The target is a GrpB family protein from Fibrisoma montanum.

Target sequence: MGNQINVELVAHNFRWNLLAKEEGSLLANVLGDQLITVHHIGSTAIPTIAAKPILDLIPVVRSLEEFDRYRTRMEGIGYQWRGEYGLVGRRYCTKADPATGRKLIHLHFYSIGSPEIDRHVAFRDYLLDRPDVAQAYLREKTRCQQLHANDSQSYSQCKSEWIKRVEAEALTHFDLK

Starting minibinder sequence: MSRVEKFILKMVKKASKELSPEEAEEAVDLILDFVERRNRGDLEKMSEKELLKGFKKFIEAQRYGSF

Predicted complex (target, then binder):
Amino acid sequence: MGNQINVELVAHNFRWNLLAKEEGSLLANVLGDQLITVHHIGSTAIPTIAAKPILDLIPVVRSLEEFDRYRTRMEGIGYQWRGEYGLVGRRYCTKADPATGRKLIHLHFYSIGSPEIDRHVAFRDYLLDRPDVAQAYLREKTRCQQLHANDSQSYSQCKSEWIKRVEAEALTHFDLK
Amino acid sequence: MSRVEKFILKMVKKASKELSPEEAEEAVDLILDFVERRNRGDLEKMSEKELLKGFKKFIEAQRYGSF
């Protein structure tokens, strides 16, 4: 049985921001000049809504091909290397909490210029700018969690049309189409 | 072998045949996670065509999993 099939939404934890900054610093030390910046994304980056307690970060690198040379170093600091994991142009890395075995941090590596960066950053910033939209997202997540409490795949699928619509709104809001 | 085990082996064989070793390793990781994230009894009731469709939906969902 996989550890990630249950959907738990917890109240915002303000330590998530600190954890994201600490991990960003660790990545800067490991990756040096390859690392351009790190974005804290997803619902844990939005203080006004509940979220699954899993940090999503986008570390932006100069080149994914050169970043691939760092695989052993990433594994050495506790990450599982997942490759693209179904999304072309990503390197997906995951780190579990050693005390609980639960997933703690998901890294979505993209090269500079990837449109995936704008998708995620615009969505986050739009919800930060628009508390009404953030609350609507919380309601949609809650609805999907209640329908699919023990099926994380169905939970994610349940939210996808709402996310698709709102990311388009976010891109328009910031003139990033 | 069970239906799910046959599906896994078919997908792994295809990946090994069509992809580089690194790409095949990544595909296998994804195939195994798809199976692990679902109720095994439910998967064993699905046809091969239904399993493939479910796997494709699992792949598509990755676009929205980090929001």

All structures and outcomes here are computed predictions, unconfirmed by experiment.

## Step 1: Position 64

Problem: How does the starting design respond to Tyr64→Leu in its fourth helix?

Solution: It ranks worse, so the start remains the working design. Tyrosine lies against Ser160, Ile163 and Lys164 on a helical stretch of the target, whereas leucine meets only Ser160. The shorter side chain probably lacks the reach to cover this patch.

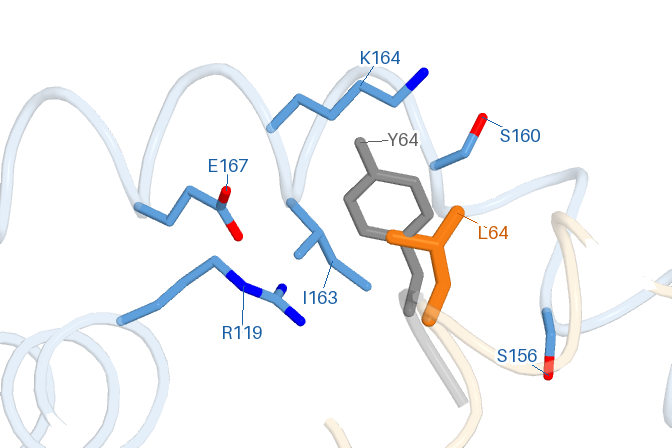
Tyr64→Leu, with the old side chain in gray, the new one in orange, and target residues including Ser160, Ile163 and Lys164 in blue. The close-ups each come from a single predicted structure, whose polar contacts are dashed; a bond that most other predictions lack is treated as absent in the text.

## Step 2: Positions 30 and 67

Problem: What follows from Leu30→Met in binder helix 2 together with Phe67→Tyr at the C-terminus?

Solution: The pair ranks better, and both replacements enter the working design. Methionine keeps leucine's contact with target Tyr85 and also reaches Gly86. Tyrosine preserves the ring's packing against target His120, Phe123 and Ile163 and the backbone hydrogen bond to Tyr137, while adding hydrogen bonds to Arg119 and Glu167 and a backbone one to Ser43. Its hydroxyl plausibly suits this partly charged pocket, though neither replacement can be credited alone.

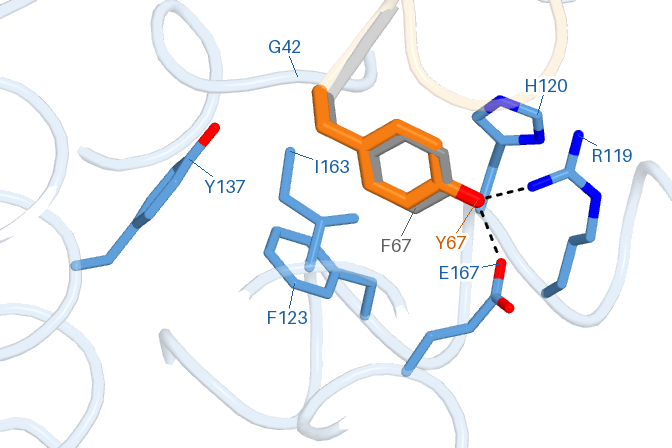
Phe67→Tyr among target Arg119, His120, Phe123 and Glu167.

## Step 3: Positions 26 and 58

Problem: How does the binder fare with Glu26→Lys in helix 2 and Phe58→Tyr in helix 4?

Solution: It ranks far lower, and neither is kept. Lysine leaves target Gly83 for Arg82, Tyr85 and the backbone of Trp81. Tyrosine hydrogen-bonds through its backbone to target Gln153 but loses Tyr85. Salt bridges also vanish, from binder Glu25 to target Arg71 and from binder Asp29 and Asp33 to target Arg82. Reversing a charge on this acidic face may disturb its match with the arginines.

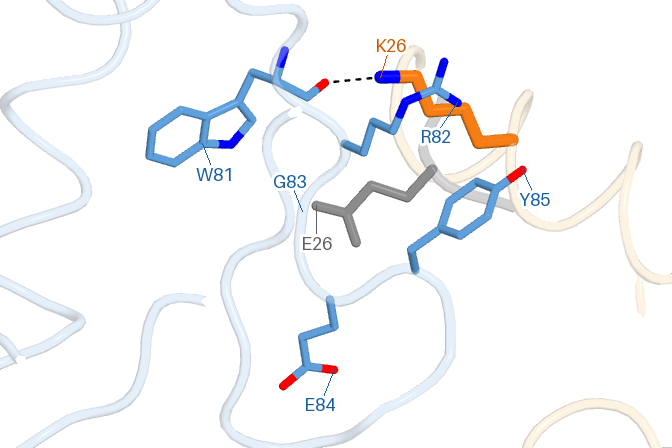
Glu26→Lys beside target Trp81, Arg82, Gly83 and Tyr85.

## Step 4: Position 46

Problem: What does Met46→Gln do in the loop after binder helix 3?

Solution: The result is expected to be a far weaker binder, so methionine stays. Neither residue holds a lasting contact with the target, so direct contacts cannot explain the drop. Methionine may support the binder's own fold, which would fit distant changes such as the lost salt bridge between binder Glu25 and target Arg71.

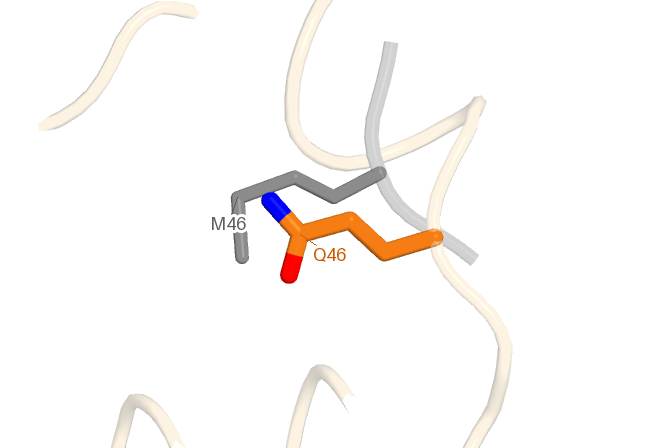
Met46→Gln, with no target residue near enough to draw.

## Step 5: Positions 58 and 59

Problem: What happens when binder helix 4 receives Phe58→Leu and Ile59→Thr?

Solution: The design ranks lower and is set aside. Leucine retains target Gln153 but gives up Tyr85. Threonine hydrogen-bonds to the backbone of target Gly86, which isoleucine only grazes. The missing aromatic contact may outweigh that new bond, although the two effects cannot be separated.

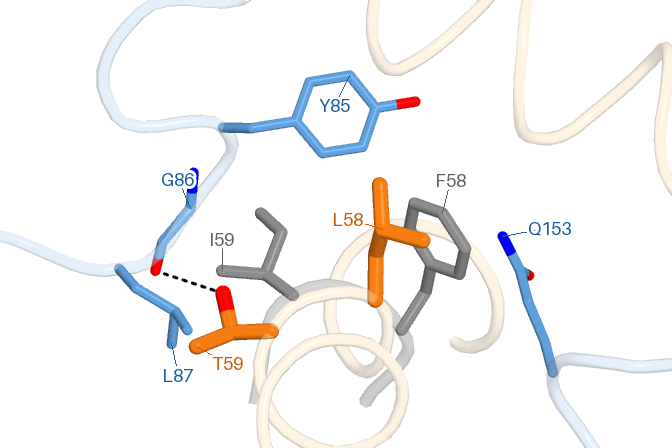
Phe58→Leu and Ile59→Thr near target Tyr85, Gly86 and Gln153.

## Step 6: Positions 38 and 40

Problem: Where does the binder rank with Arg38→Lys in a loop and Arg40→Asn in helix 3?

Solution: It ranks about the same, leaving the working design unchanged. Position 38 stays positive and trades packing against target Gln153 for a salt bridge with Asp151. Position 40 has no consistent target partner before or after. The new charge pair brings no evident net gain.

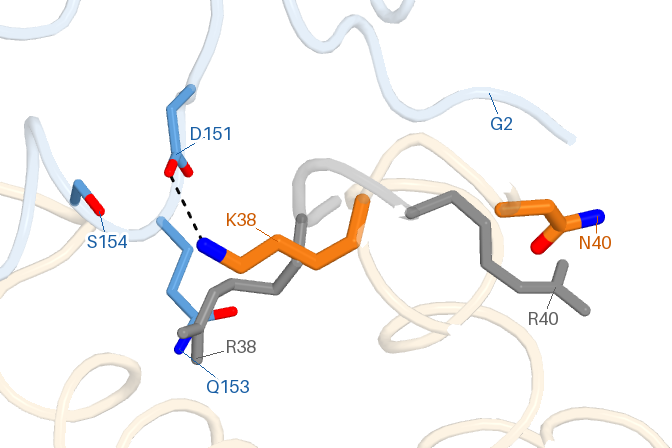
Arg38→Lys and Arg40→Asn with target Asp151 and Gln153.

## Step 7: Position 62

Problem: What is the effect of Gln62→Phe in binder helix 4?

Solution: This replacement ranks far worse and is dropped. Both side chains rest against target Tyr85 and Leu87, but with the ring present, binder Phe58 loses target Tyr85, and binder Glu25 and Asp33 lose their salt bridges. A bulky, rigid group here may crowd its neighbours out of place.

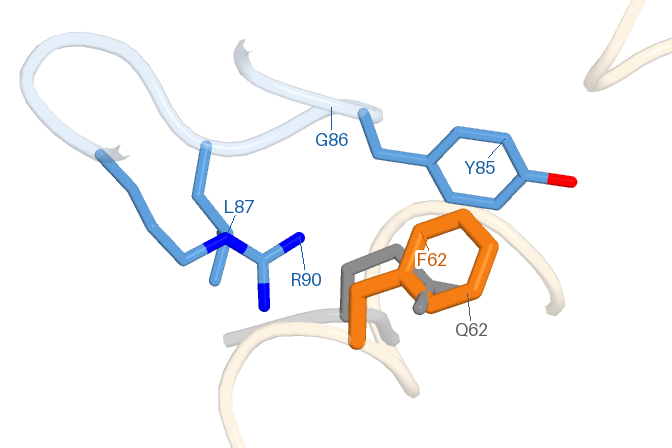
Gln62→Phe beside target Tyr85, Leu87 and Arg90.

## Step 8: Position 39

Problem: How does Asn39→Gln, in the loop before binder helix 3, affect the ranking?

Solution: The ranking hardly moves, and asparagine stays. Asparagine brushes target Gln4 and Asp151, while glutamine brushes Ile5 and Asn150. Lengthening the amide side chain by one carbon seems only to exchange marginal contacts.

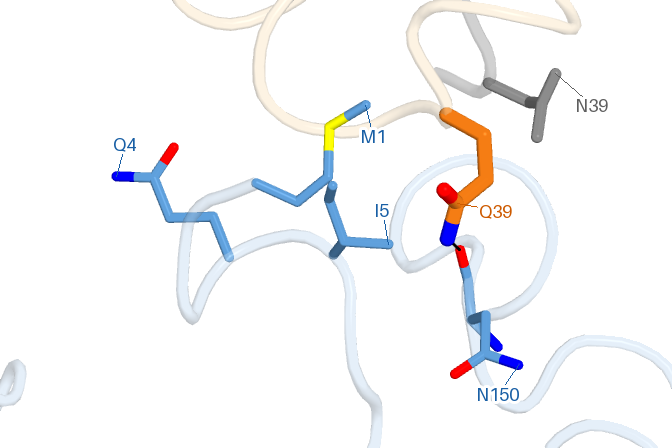
Asn39→Gln near target Gln4, Ile5 and Asn150.

## Step 9: Position 63

Problem: What comes of Arg63→Leu in binder helix 4?

Solution: A weaker binder is expected, so arginine is retained. Leucine keeps the packing and backbone hydrogen bond with target Arg119 and adds contact with Leu87, but it cannot form arginine's salt bridge to Glu116. A shorter, wholly nonpolar side chain may be poorly suited to these charged surroundings.

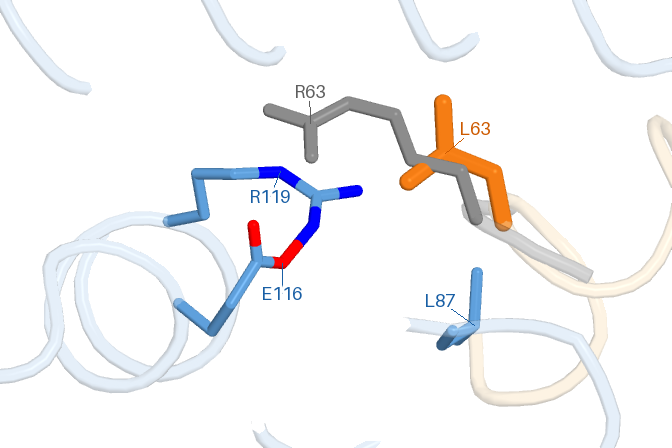
Arg63→Leu among target Leu87, Glu116 and Arg119.

## Step 10: Position 66

Problem: How does the binder respond to Ser66→Gly in its C-terminal loop?

Solution: It ranks higher and becomes the working design. Serine sits against target Asp56 and His108 and hydrogen-bonds to His120. Glycine sheds that packing and bonds to His120 through its backbone, while binder Arg63 regains contact with target Leu87. Glycine's small size and backbone freedom may let the tail settle more comfortably.

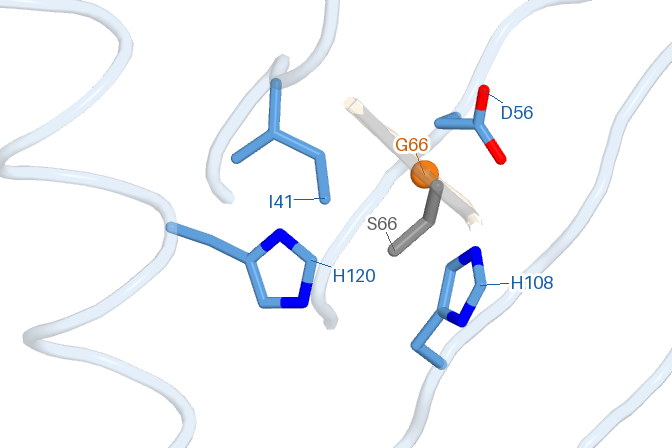
Ser66→Gly near target Asp56, His108 and His120.

## Step 11: Positions 37 and 63

Problem: What results from Arg37→His in binder helix 2 plus Arg63→Gly in helix 4?

Solution: The combination ranks far lower and is discarded. Histidine removes a positive charge near target Arg82 but makes only faint contacts. Glycine gives up the salt bridge to target Glu116 and nearly all contact with Leu87 and Arg119. The binder's tail also loses hydrogen bonds to target His120 and Arg119. Glycine may loosen the helix that positions the tail, though histidine could share responsibility.

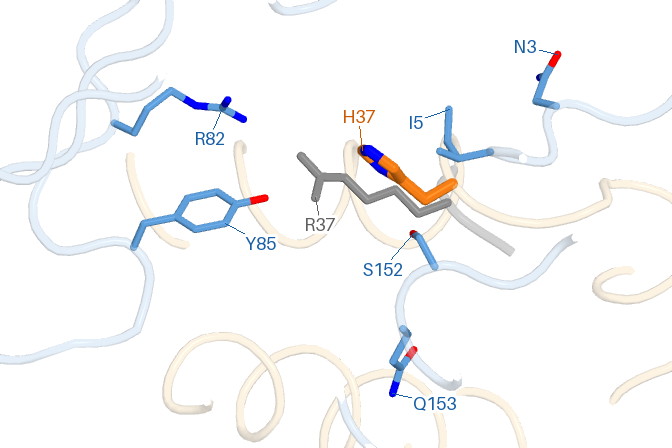
Arg37→His with target Asn3, Ile5, Arg82 and Ser152.

## Step 12: Position 62

Problem: Where does Gln62→Ile in helix 4 leave the binder?

Solution: It ranks roughly level, and glutamine remains. Isoleucine keeps target Tyr85 and adds Leu87. As with phenylalanine here, binder Glu25 loses target Arg71 and binder Phe58 loses target Tyr85, but now the bridge from binder Asp33 to target Arg82 survives. That difference may help explain why the smaller side chain is tolerated.

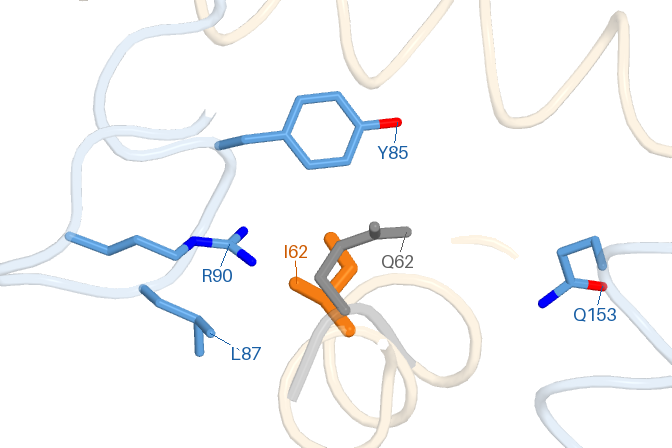
Gln62→Ile beside target Tyr85, Leu87 and Gln153.

## Step 13: Position 63

Problem: What does Arg63→Lys do in binder helix 4?

Solution: Predicted binding is about the same, and the working design keeps arginine. Lysine maintains the packing and backbone hydrogen bond with target Arg119 but loses Leu87 and the Glu116 salt bridge. That bridge therefore looks dispensable. Set beside leucine, lysine suggests that a long, flexible side chain with a positive tip is what suits this site.

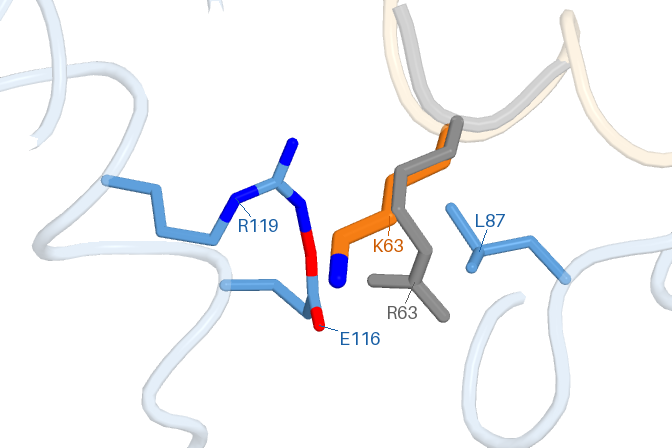
Arg63→Lys among target Leu87, Glu116 and Arg119.

## Step 14: Position 38

Problem: How does the design fare with Arg38→Ser in the loop after binder helix 2?

Solution: It is expected to be a stronger binder, and serine joins the working design. Arginine at this stage forms a salt bridge with target Asp151, which serine only skims. However, neighbouring binder Arg37 gains a hydrogen bond to target Ser152 and leaves the like charge of Arg82, albeit approaching Lys52. Binder Glu26 also bonds to the backbone of target Glu84. The benefit may be indirect, with a small residue giving others room to adjust.

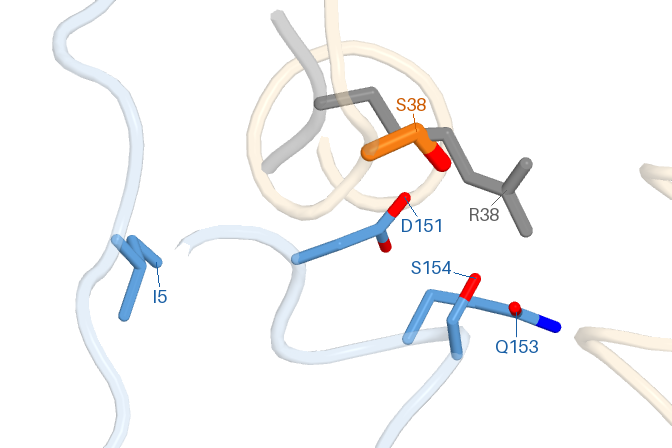
Arg38→Ser near target Asp151 and Gln153.

## Step 15: Positions 58 and 63

Problem: What follows from pairing Phe58→Gln with Arg63→Val in binder helix 4?

Solution: The pair ranks far worse and is not carried forward. Glutamine holds target Gln153 but not Tyr85, and valine keeps only the backbone hydrogen bond to target Arg119. Binder Asp33 switches its salt bridge from target Arg82 to Lys103. Reduced packing at both positions and valine's low helix preference may all contribute.

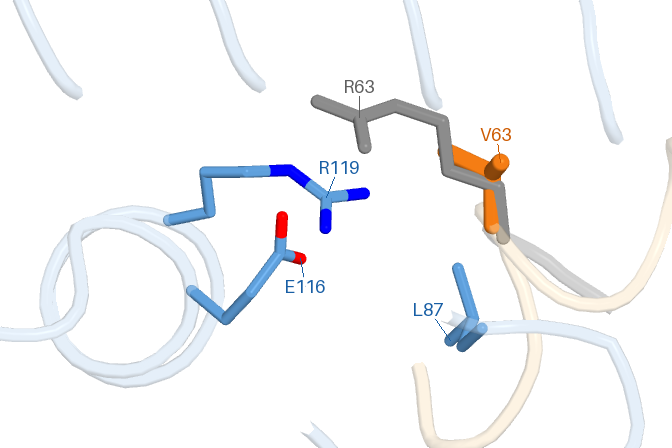
Arg63→Val with target Leu87, Glu116 and Arg119.

## Step 16: Positions 39 and 64

Problem: What is the effect of Asn39→Tyr in a binder loop alongside Tyr64→Glu in helix 4?

Solution: The ranking is essentially unchanged, and neither is adopted. The new tyrosine keeps target Asp151 and adds packing against Gln4 and Asn150. Glutamate hydrogen-bonds to target Ser160 and, unlike leucine, still reaches Ile163 and Lys164. Covering this patch may matter more than having a ring, although one replacement could be masking the other's cost.

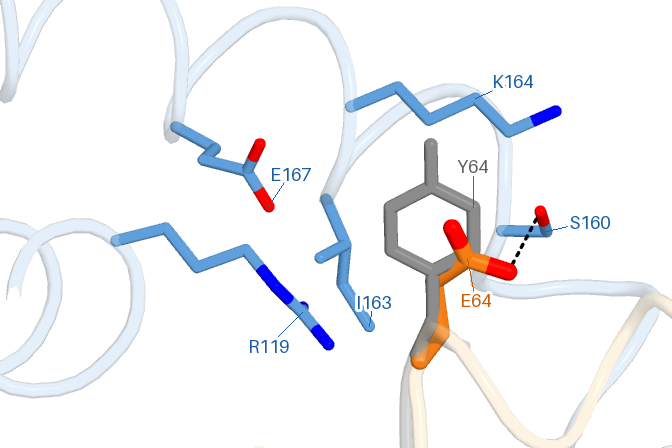
Tyr64→Glu beside target Ser160, Ile163 and Lys164.

## Step 17: Positions 26 and 34

Problem: What happens with Glu26→Gln and Phe34→Arg, both in binder helix 2?

Solution: The design ranks far lower, so the working design stands. Glutamine loses glutamate's hydrogen bonds to the backbone of target Glu84 and Tyr85, while position 34 makes only glancing contacts either way. The binder shifts on the target, and its Asp29 and Asp33 both part from target Arg82. Each replacement makes the helix less negative, and removing phenylalanine may also disturb the binder's core.

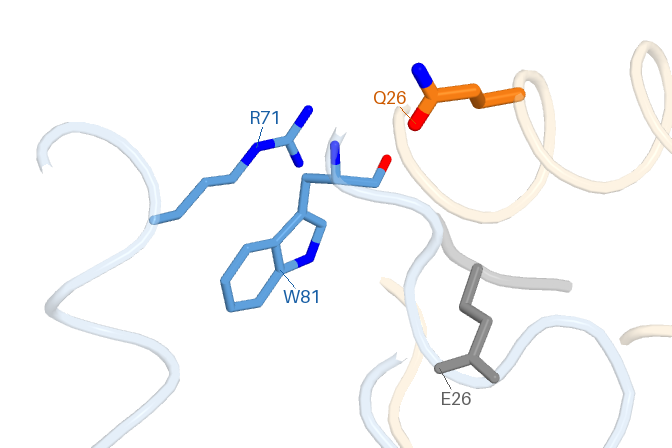
Glu26→Gln near target Arg71 and Trp81, with the old binder overlaid on the new pose.

## The resulting design

The best design overall comes from step 14 and ranks far better than the start, with a confidently predicted interface. It carries Leu30→Met, Arg38→Ser, Ser66→Gly and Phe67→Tyr.

Final sequence: MSRVEKFILKMVKKASKELSPEEAEEAVDMILDFVERSNRGDLEKMSEKELLKGFKKFIEAQRYGGY

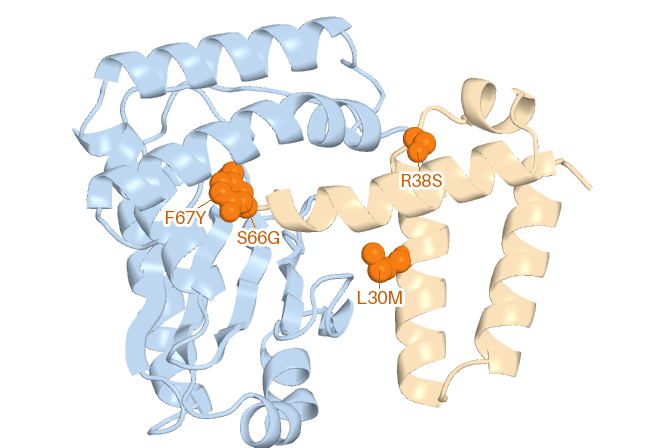
The final complex, with the target in pale blue, the binder in pale orange, and side chains that differ from the start as orange spheres.

## What the target wants

The predictions favor an acidic face on binder helix 2, with Asp29 and Asp33 pairing with target Arg82, and binder Glu26 meeting the nearby target backbone. Every step that breaks the bridge from binder Asp33 to target Arg82 ranks far worse. Around target Tyr85, they favor a flexible hydrophobic residue at binder position 30, phenylalanine at 58, and a medium-sized glutamine or isoleucine at 62.

Toward the binder's C-terminus, the preferred pattern is arginine or lysine at 63, a side chain at 64 that reaches target Ile163 and Lys164, glycine at 66, and tyrosine at 67 to combine ring packing with hydrogen bonds. A small serine at 38 and methionine at 46 appear to help indirectly.

The predictions disfavor phenylalanine at 62, leucine at 63 or 64, and glutamine at 46. On the less direct evidence of paired replacements, they also argue against making helix 2 more positive, replacing binder Phe58, or shrinking position 63 to glycine or valine.